Our starting design is a minibinder of 94 residues, which sits against a bacterial XisI protein mainly through its first two helices and the loop between them.

The target's sequence is: MDSTNNQLNQYRAIIEQTLTDIANYIPQDNEAPHKTLFDRNADSYGVIEVGWDDYHRVHQFIIHVELINGKVWVQADNTDLNVTRELERAGIPKSAIVLGFHSPSVRPFTEYAIA

The binder starts as: RLISFRIDIGPLKAFASEGEIAREVAPAVFASLLNNFQYISDERIDSMFSLLEIVDEFTPEEALDKLKEIFENNGYEFEWEPEEDYYEVEYRRV

Backbone model:
Amino acid sequence: MDSTNNQLNQYRAIIEQTLTDIANYIPQDNEAPHKTLFDRNADSYGVIEVGWDDYHRVHQFIIHVELINGKVWVQADNTDLNVTRELERAGIPKSAIVLGFHSPSVRPFTEYAIA
Amino acid sequence: RLISFRIDIGPLKAFASEGEIAREVAPAVFASLLNNFQYISDERIDSMFSLLEIVDEFTPEEALDKLKEIFENNGYEFEWEPEEDYYEVEYRRV
């Protein structure tokens, strides 16, 4: 129990740091900055783009990651940076990452966990 | 974004048939697409699965040409080159 909670807290810290680094790294328009949204209670973590492009509303998640049953689910990655590889480089093993943006039928063909 | 990778066939060349090598090559390309892109049309996924069902009827080069067609019909540029012990593959969304 305690070692499992320690691993989960390590994953949470990795997710938060990785998303923060990405939000700060991506060039952004001052009118549509990237912001992080972290909820450790729900284990839901995101980077959101909020603002305006001239008269067009900009409001969308560009990254969404969840921690579900001990696994890191990449639910959306609308960047060119491959958040999955960044999480992997930061120490989350491939066996603990699920590409949640793919249907279950194609996940076995990836190098990541099915669920 | 340009995706570039190699498919190592050196260990297989002395023992595997052309179709067995193609069965190694085509899934590697599919995996690269799935690992790197999330917005993949159902049509392209179906085309990939259809190819994989019959892939060992092809040489590795024929399989790569079929994959090139699938990618180019779906908004990608796709190139491949044979080398002594591997295939080099590059693609990008246009």

Every structure and outcome here is computed, a plausible prediction that no experiment has checked.

The binder's F30, L34, I45 and F49 cover a greasy patch around the target's V106 and F109. The backbones of binder residues L34 and F37 hydrogen-bond to the target's H102, while the binder's N35, N36, Q38 and Y39 reach polar groups nearby. Each step swaps binder residues in the parent, the best design so far.

We begin with L34Q, F37L, Q38L and F49K. L34 and F49 cover the target's V106 and F109, F37 bonds to its H102, and Q38 to its D77 and N78. If these swaps were made, binding would probably be badly compromised. No reliable pose emerges. Polar groups on a greasy patch are a plausible cause, but we cannot single out one swap.

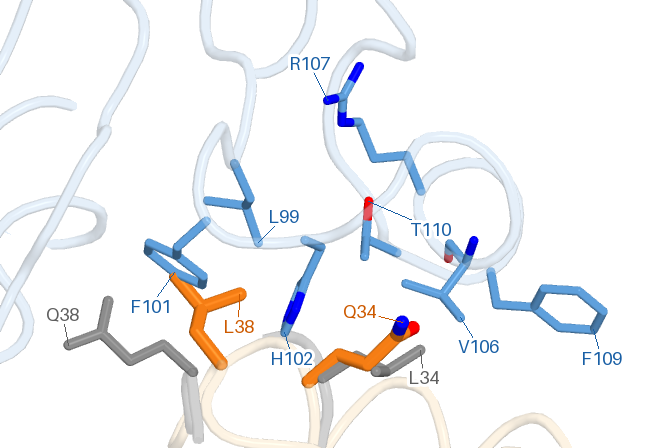
Q38L and L34Q, laid onto the parent's pose near the target's F101, H102, V106 and F109, with old side chains gray, new ones orange and target residues blue. Dashes in these pictures mark polar contacts in a single prediction; only those that persist from model to model count as bonds in the text.

Next is N35D alone. N35 rests on the target's E111 and Y112, hydrogen-bonding to both the side chain and backbone of E111. The predicted outcome is a greatly destabilized complex. The binder's placement becomes uncertain, perhaps because aspartate cannot donate a side-chain hydrogen bond and brings negative charge toward a glutamate.

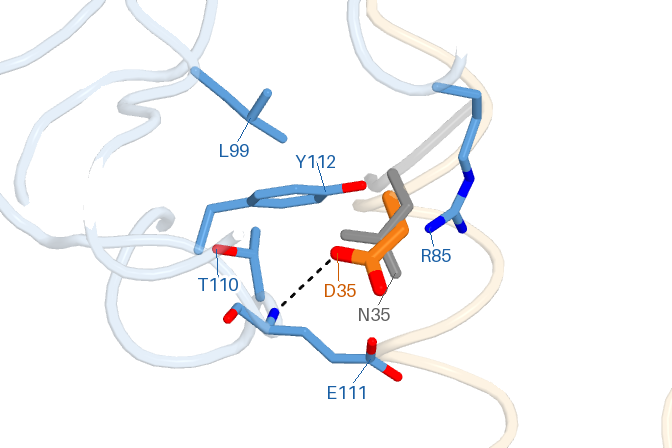
N35D beside the target's T110, E111 and Y112.

Now take R1S, A31R, L34M and Q38T. R1 grazes the target's D80 to N82, A31 brushes its F109, and L34 and Q38 hold the contacts we just saw. Relative to the parent, these swaps make the predicted interaction weaker. With no trustworthy pose, the contacts cannot tell us why.

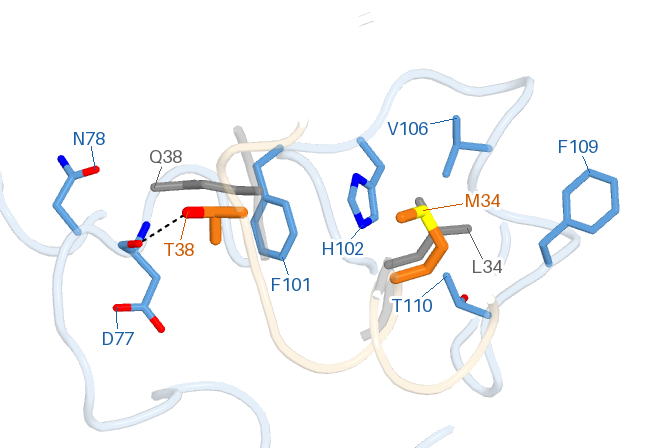
L34M and Q38T near the target's D77, N78, H102 and V106.

This step combines F15K, P27K, N35D and Y91F. Of the old residues, only N35 steadily touches the target, at E111 and Y112. Binding is expected to increase, and this variant becomes the parent. D35 keeps the bond to the backbone of E111 and lies against T110, E111 and Y112, despite the like charge. The binder's D42 gains a bond to the target's S103, while F30, L34 and F49 lose some packing.

Notice that N35D fares badly alone, so its company matters. The new lysines might offset its charge, but nothing isolates their part.

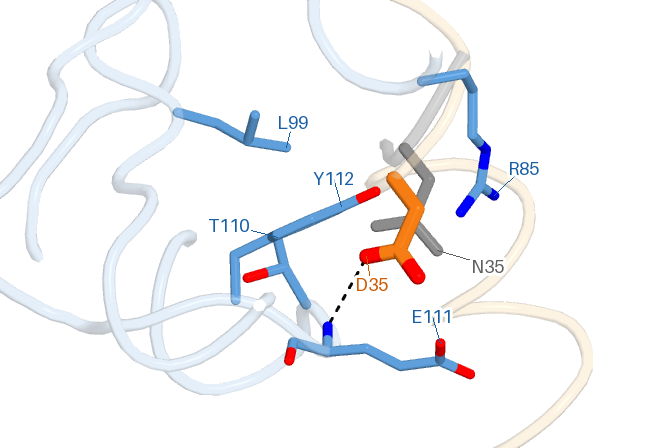
N35D with the target's T110, E111 and Y112 around it.

On this parent we try L34V. The leucine nestles against the target's H102, V106 and F109. With valine, modelled binding weakens. Yet the backbone bond and all those contacts survive, and T110 joins them. Perhaps a shorter, branched residue fills the space less well, or suits the helix less.

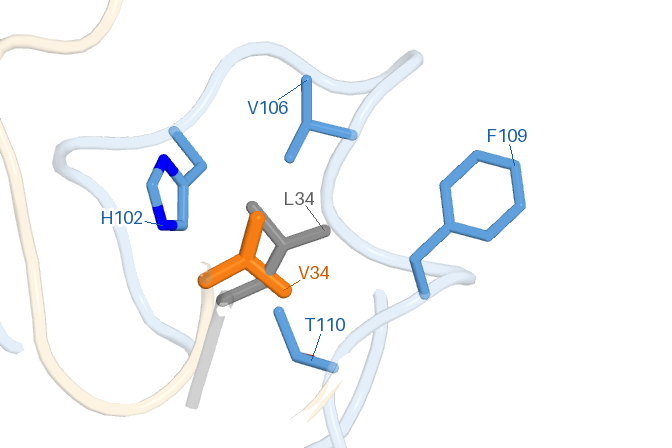
L34V among the target's H102, V106, F109 and T110.

Consider R1E, L34F, D35H and F37W. R1 skims the target's T79 to N82, L34 and F37 bond to its H102, and D35 to its E111. Predicted binding worsens sharply, and no dependable pose remains. Larger rings may crowd the interface, though the swaps cannot be judged separately.

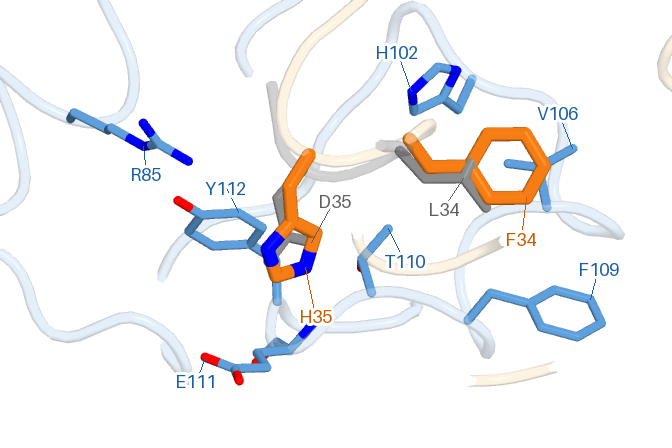
D35H and L34F near the target's H102, F109, E111 and Y112.

Then come R1H, A31R, L34Y and Q38G. R1 and A31 touch the target only lightly, L34 sits on the greasy patch, and Q38 bonds to the target's D77 and N78. These swaps would probably compromise binding severely. The model cannot settle on a placement. Tyrosine's bulk or glycine's missing side chain could each contribute.

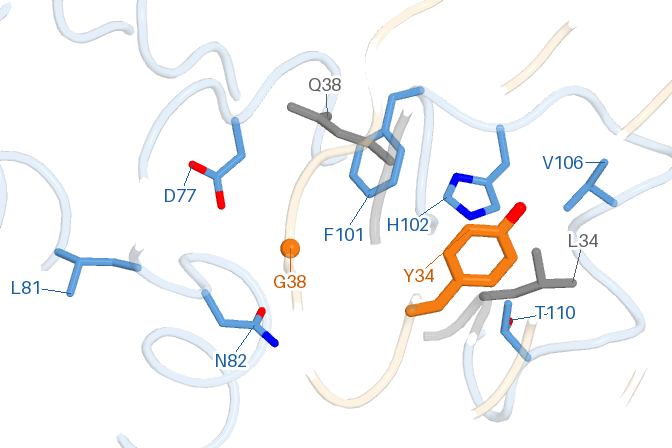
L34Y and Q38G near the target's D77, F101, H102 and V106.

Another set is R1F, L34K, N36S and D42N. R1 is at the fringe and L34 on the patch, while N36 bonds to the target's N82 and D42 to its S103. The computed outcome is a much less stable complex, with no convincing pose. Burying lysine's charge would be costly, although the other swaps may share the blame.

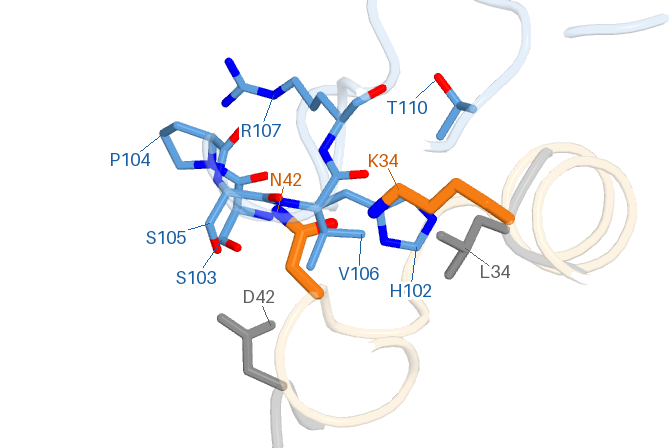
L34K and D42N, laid onto the parent's pose near the target's H102, S103 and V106.

We move to F71Y, in the third helix, where the phenylalanine has no steady target contact. The swap makes the predicted interaction stronger, and we carry it forward. Tyrosine stays clear of the target too. Elsewhere, the binder's F30, L34 and F49 regain packing on the target's F109, T110 and V106, respectively, while the bonds from N36 and D42 disappear. The added hydroxyl may act indirectly, by adjusting how the helices sit.

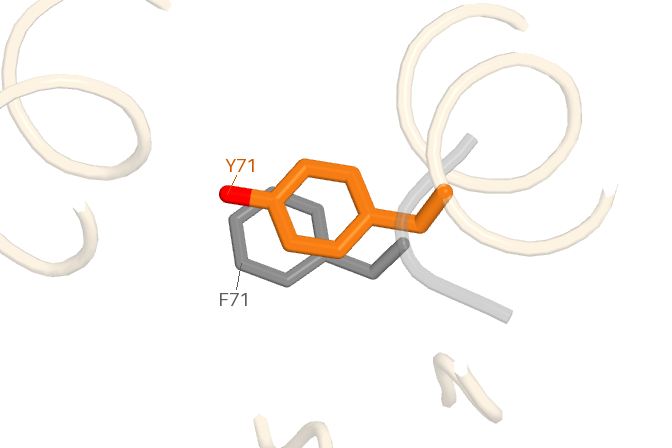
F71Y, with no target residue close enough to draw.

R44L changes a residue in the second helix that also lacks lasting contact with the target. Binding is expected to rise, so this becomes the parent. The leucine gains no contact, and the interface offers no explanation.

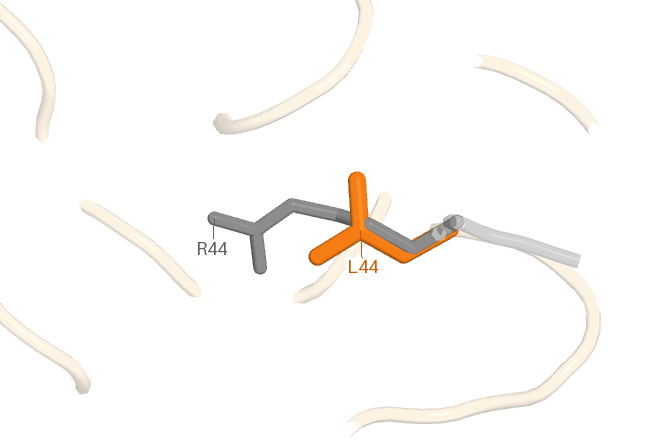
R44L, with no target residue near enough to show.

Next is F49M, where the ring lies on the target's V106 and F109. With methionine, predicted binding holds about steady, and we keep the parent. M49 retains F109 but loses V106, while the binder's Q38 picks up packing on the target's D77. A flexible hydrophobic side chain seems adequate here.

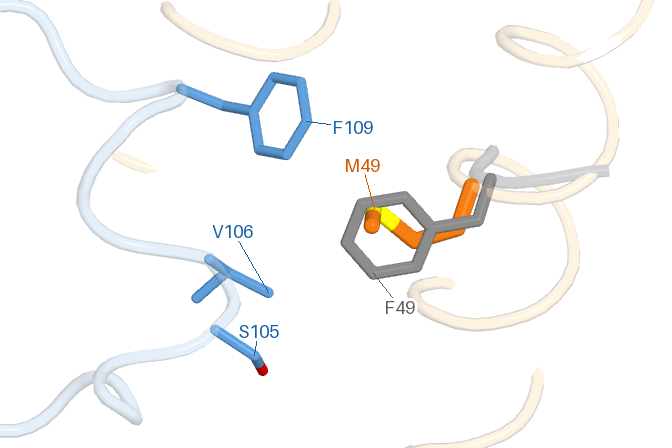
F49M beside the target's S105, V106 and F109.

In the binder's loop, Y39Q replaces a tyrosine that hydrogen-bonds to the target's N78. Modelled binding worsens. Glutamine can form hydrogen bonds, but here it finds no steady partner, possibly because it lacks the ring's reach and rigidity.

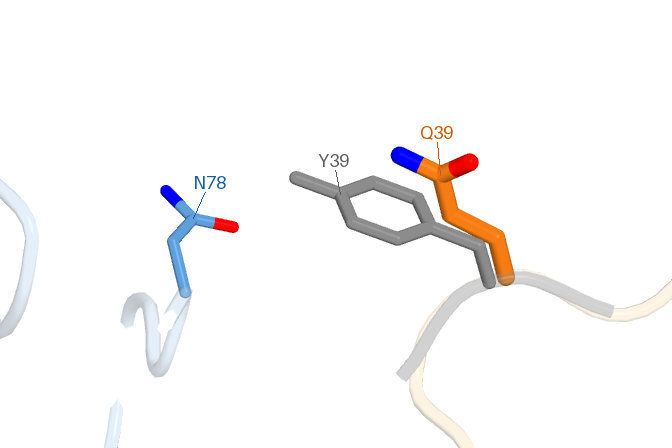
Y39Q beside the target's N78.

F30E changes a ring that rests on the target's F109. If this swap were made, binding would probably suffer greatly. Glutamate still touches F109, but the binder's L52 no longer does, and new bonds from R1 and N36 to the target's T79 backbone and N82 do not compensate. The likely trouble is a charge inside a hydrophobic cluster.

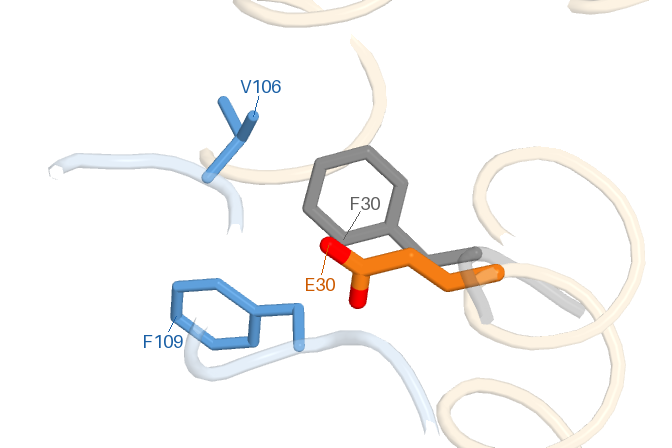
F30E near the target's V106 and F109.

We return to the leucine with L34T. In this parent it contacts the target's H102, V106, F109 and T110. The swap is predicted to destabilize the complex heavily. Threonine keeps the H102 bond and adds one to the backbone of F109, but packs only against V106. The binder's I40 gains contact with H102, while F49 slips off V106. Threonine is shaped like valine but polar, which suggests that both shape and greasiness matter here.

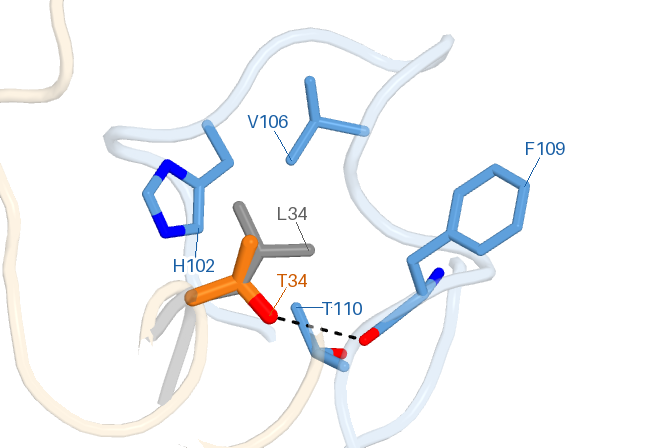
L34T among the target's H102, V106, F109 and T110.

Now take R1A, F30L, D35S and F37M. R1 grazes the target's D80, F30 rests on its F109, D35 bonds to its E111, and F37 to its H102. Together, the swaps make the computed interaction weaker. A1 touches nothing steadily, while the other new residues keep their partners and serine removes the like charge. However, the binder's I45 and L52 lose the target's V106 and F109, so looser packing may be responsible.

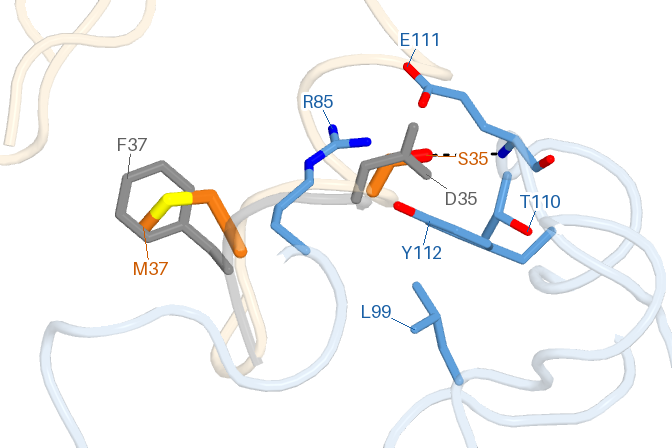
D35S and F37M, with the target's L99, T110, E111 and Y112.

With A31E, we change an alanine that just brushes the target's F109 and E111. Binding is expected to stay roughly level, and the parent stands. Glutamate lies against the target's T110 and E111, and the binder's Q38 gains packing on D77. The extra contact may be offset by repulsion from E111.

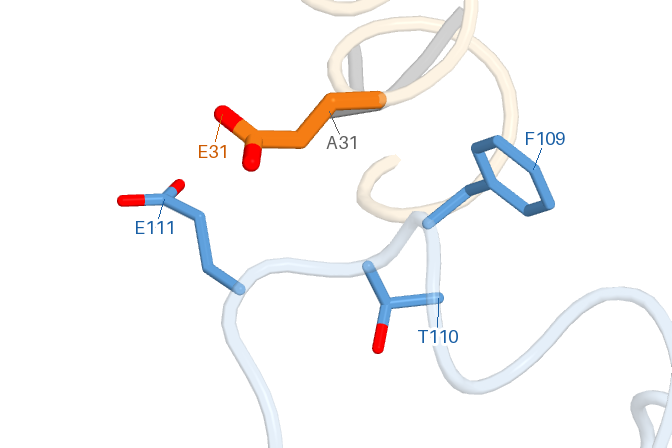
A31E beside the target's F109, T110 and E111.

The best design overall therefore carries F15K, P27K, N35D, R44L, F71Y and Y91F. It is predicted to bind far better than the start, with a confidently modelled interface.

Its sequence is: RLISFRIDIGPLKAKASEGEIAREVAKAVFASLLDNFQYISDELIDSMFSLLEIVDEFTPEEALDKLKEIYENNGYEFEWEPEEDYYEVEFRRV

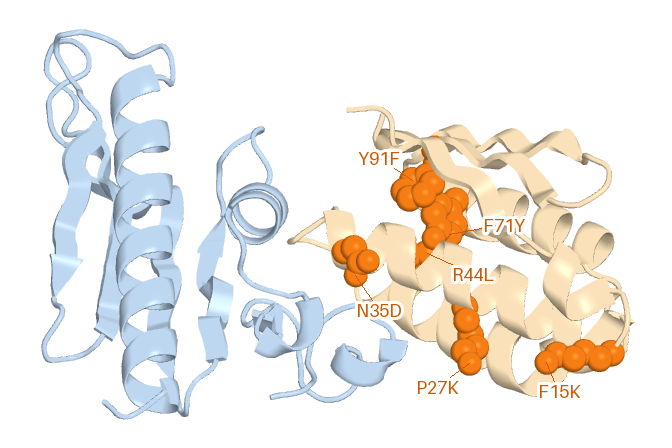
The final complex, with the target pale blue, the binder pale orange and the side chains that differ from the start as orange spheres.

So what does this target want? The predictions favor hydrophobic cover over its V106 and F109, supplied by the binder's F30, L34, I45, F49 and L52. Leucine is preferred at 34, and methionine can serve at 49. Around that core, they favor backbone bonds from binder positions 34 and 37 to the target's H102, with the binder's Q38 reaching D77 and N78 and its Y39 reaching N78. Position 35 suits a small polar residue bonding to the backbone of the target's E111, though aspartate succeeds only alongside other swaps.

The predictions argue against a negative charge at binder position 30, short branched residues at 34, and glutamine at 39. They also reward looking beyond the interface, since the binder's Y71 and L44 each improve modelled binding without steadily touching the target.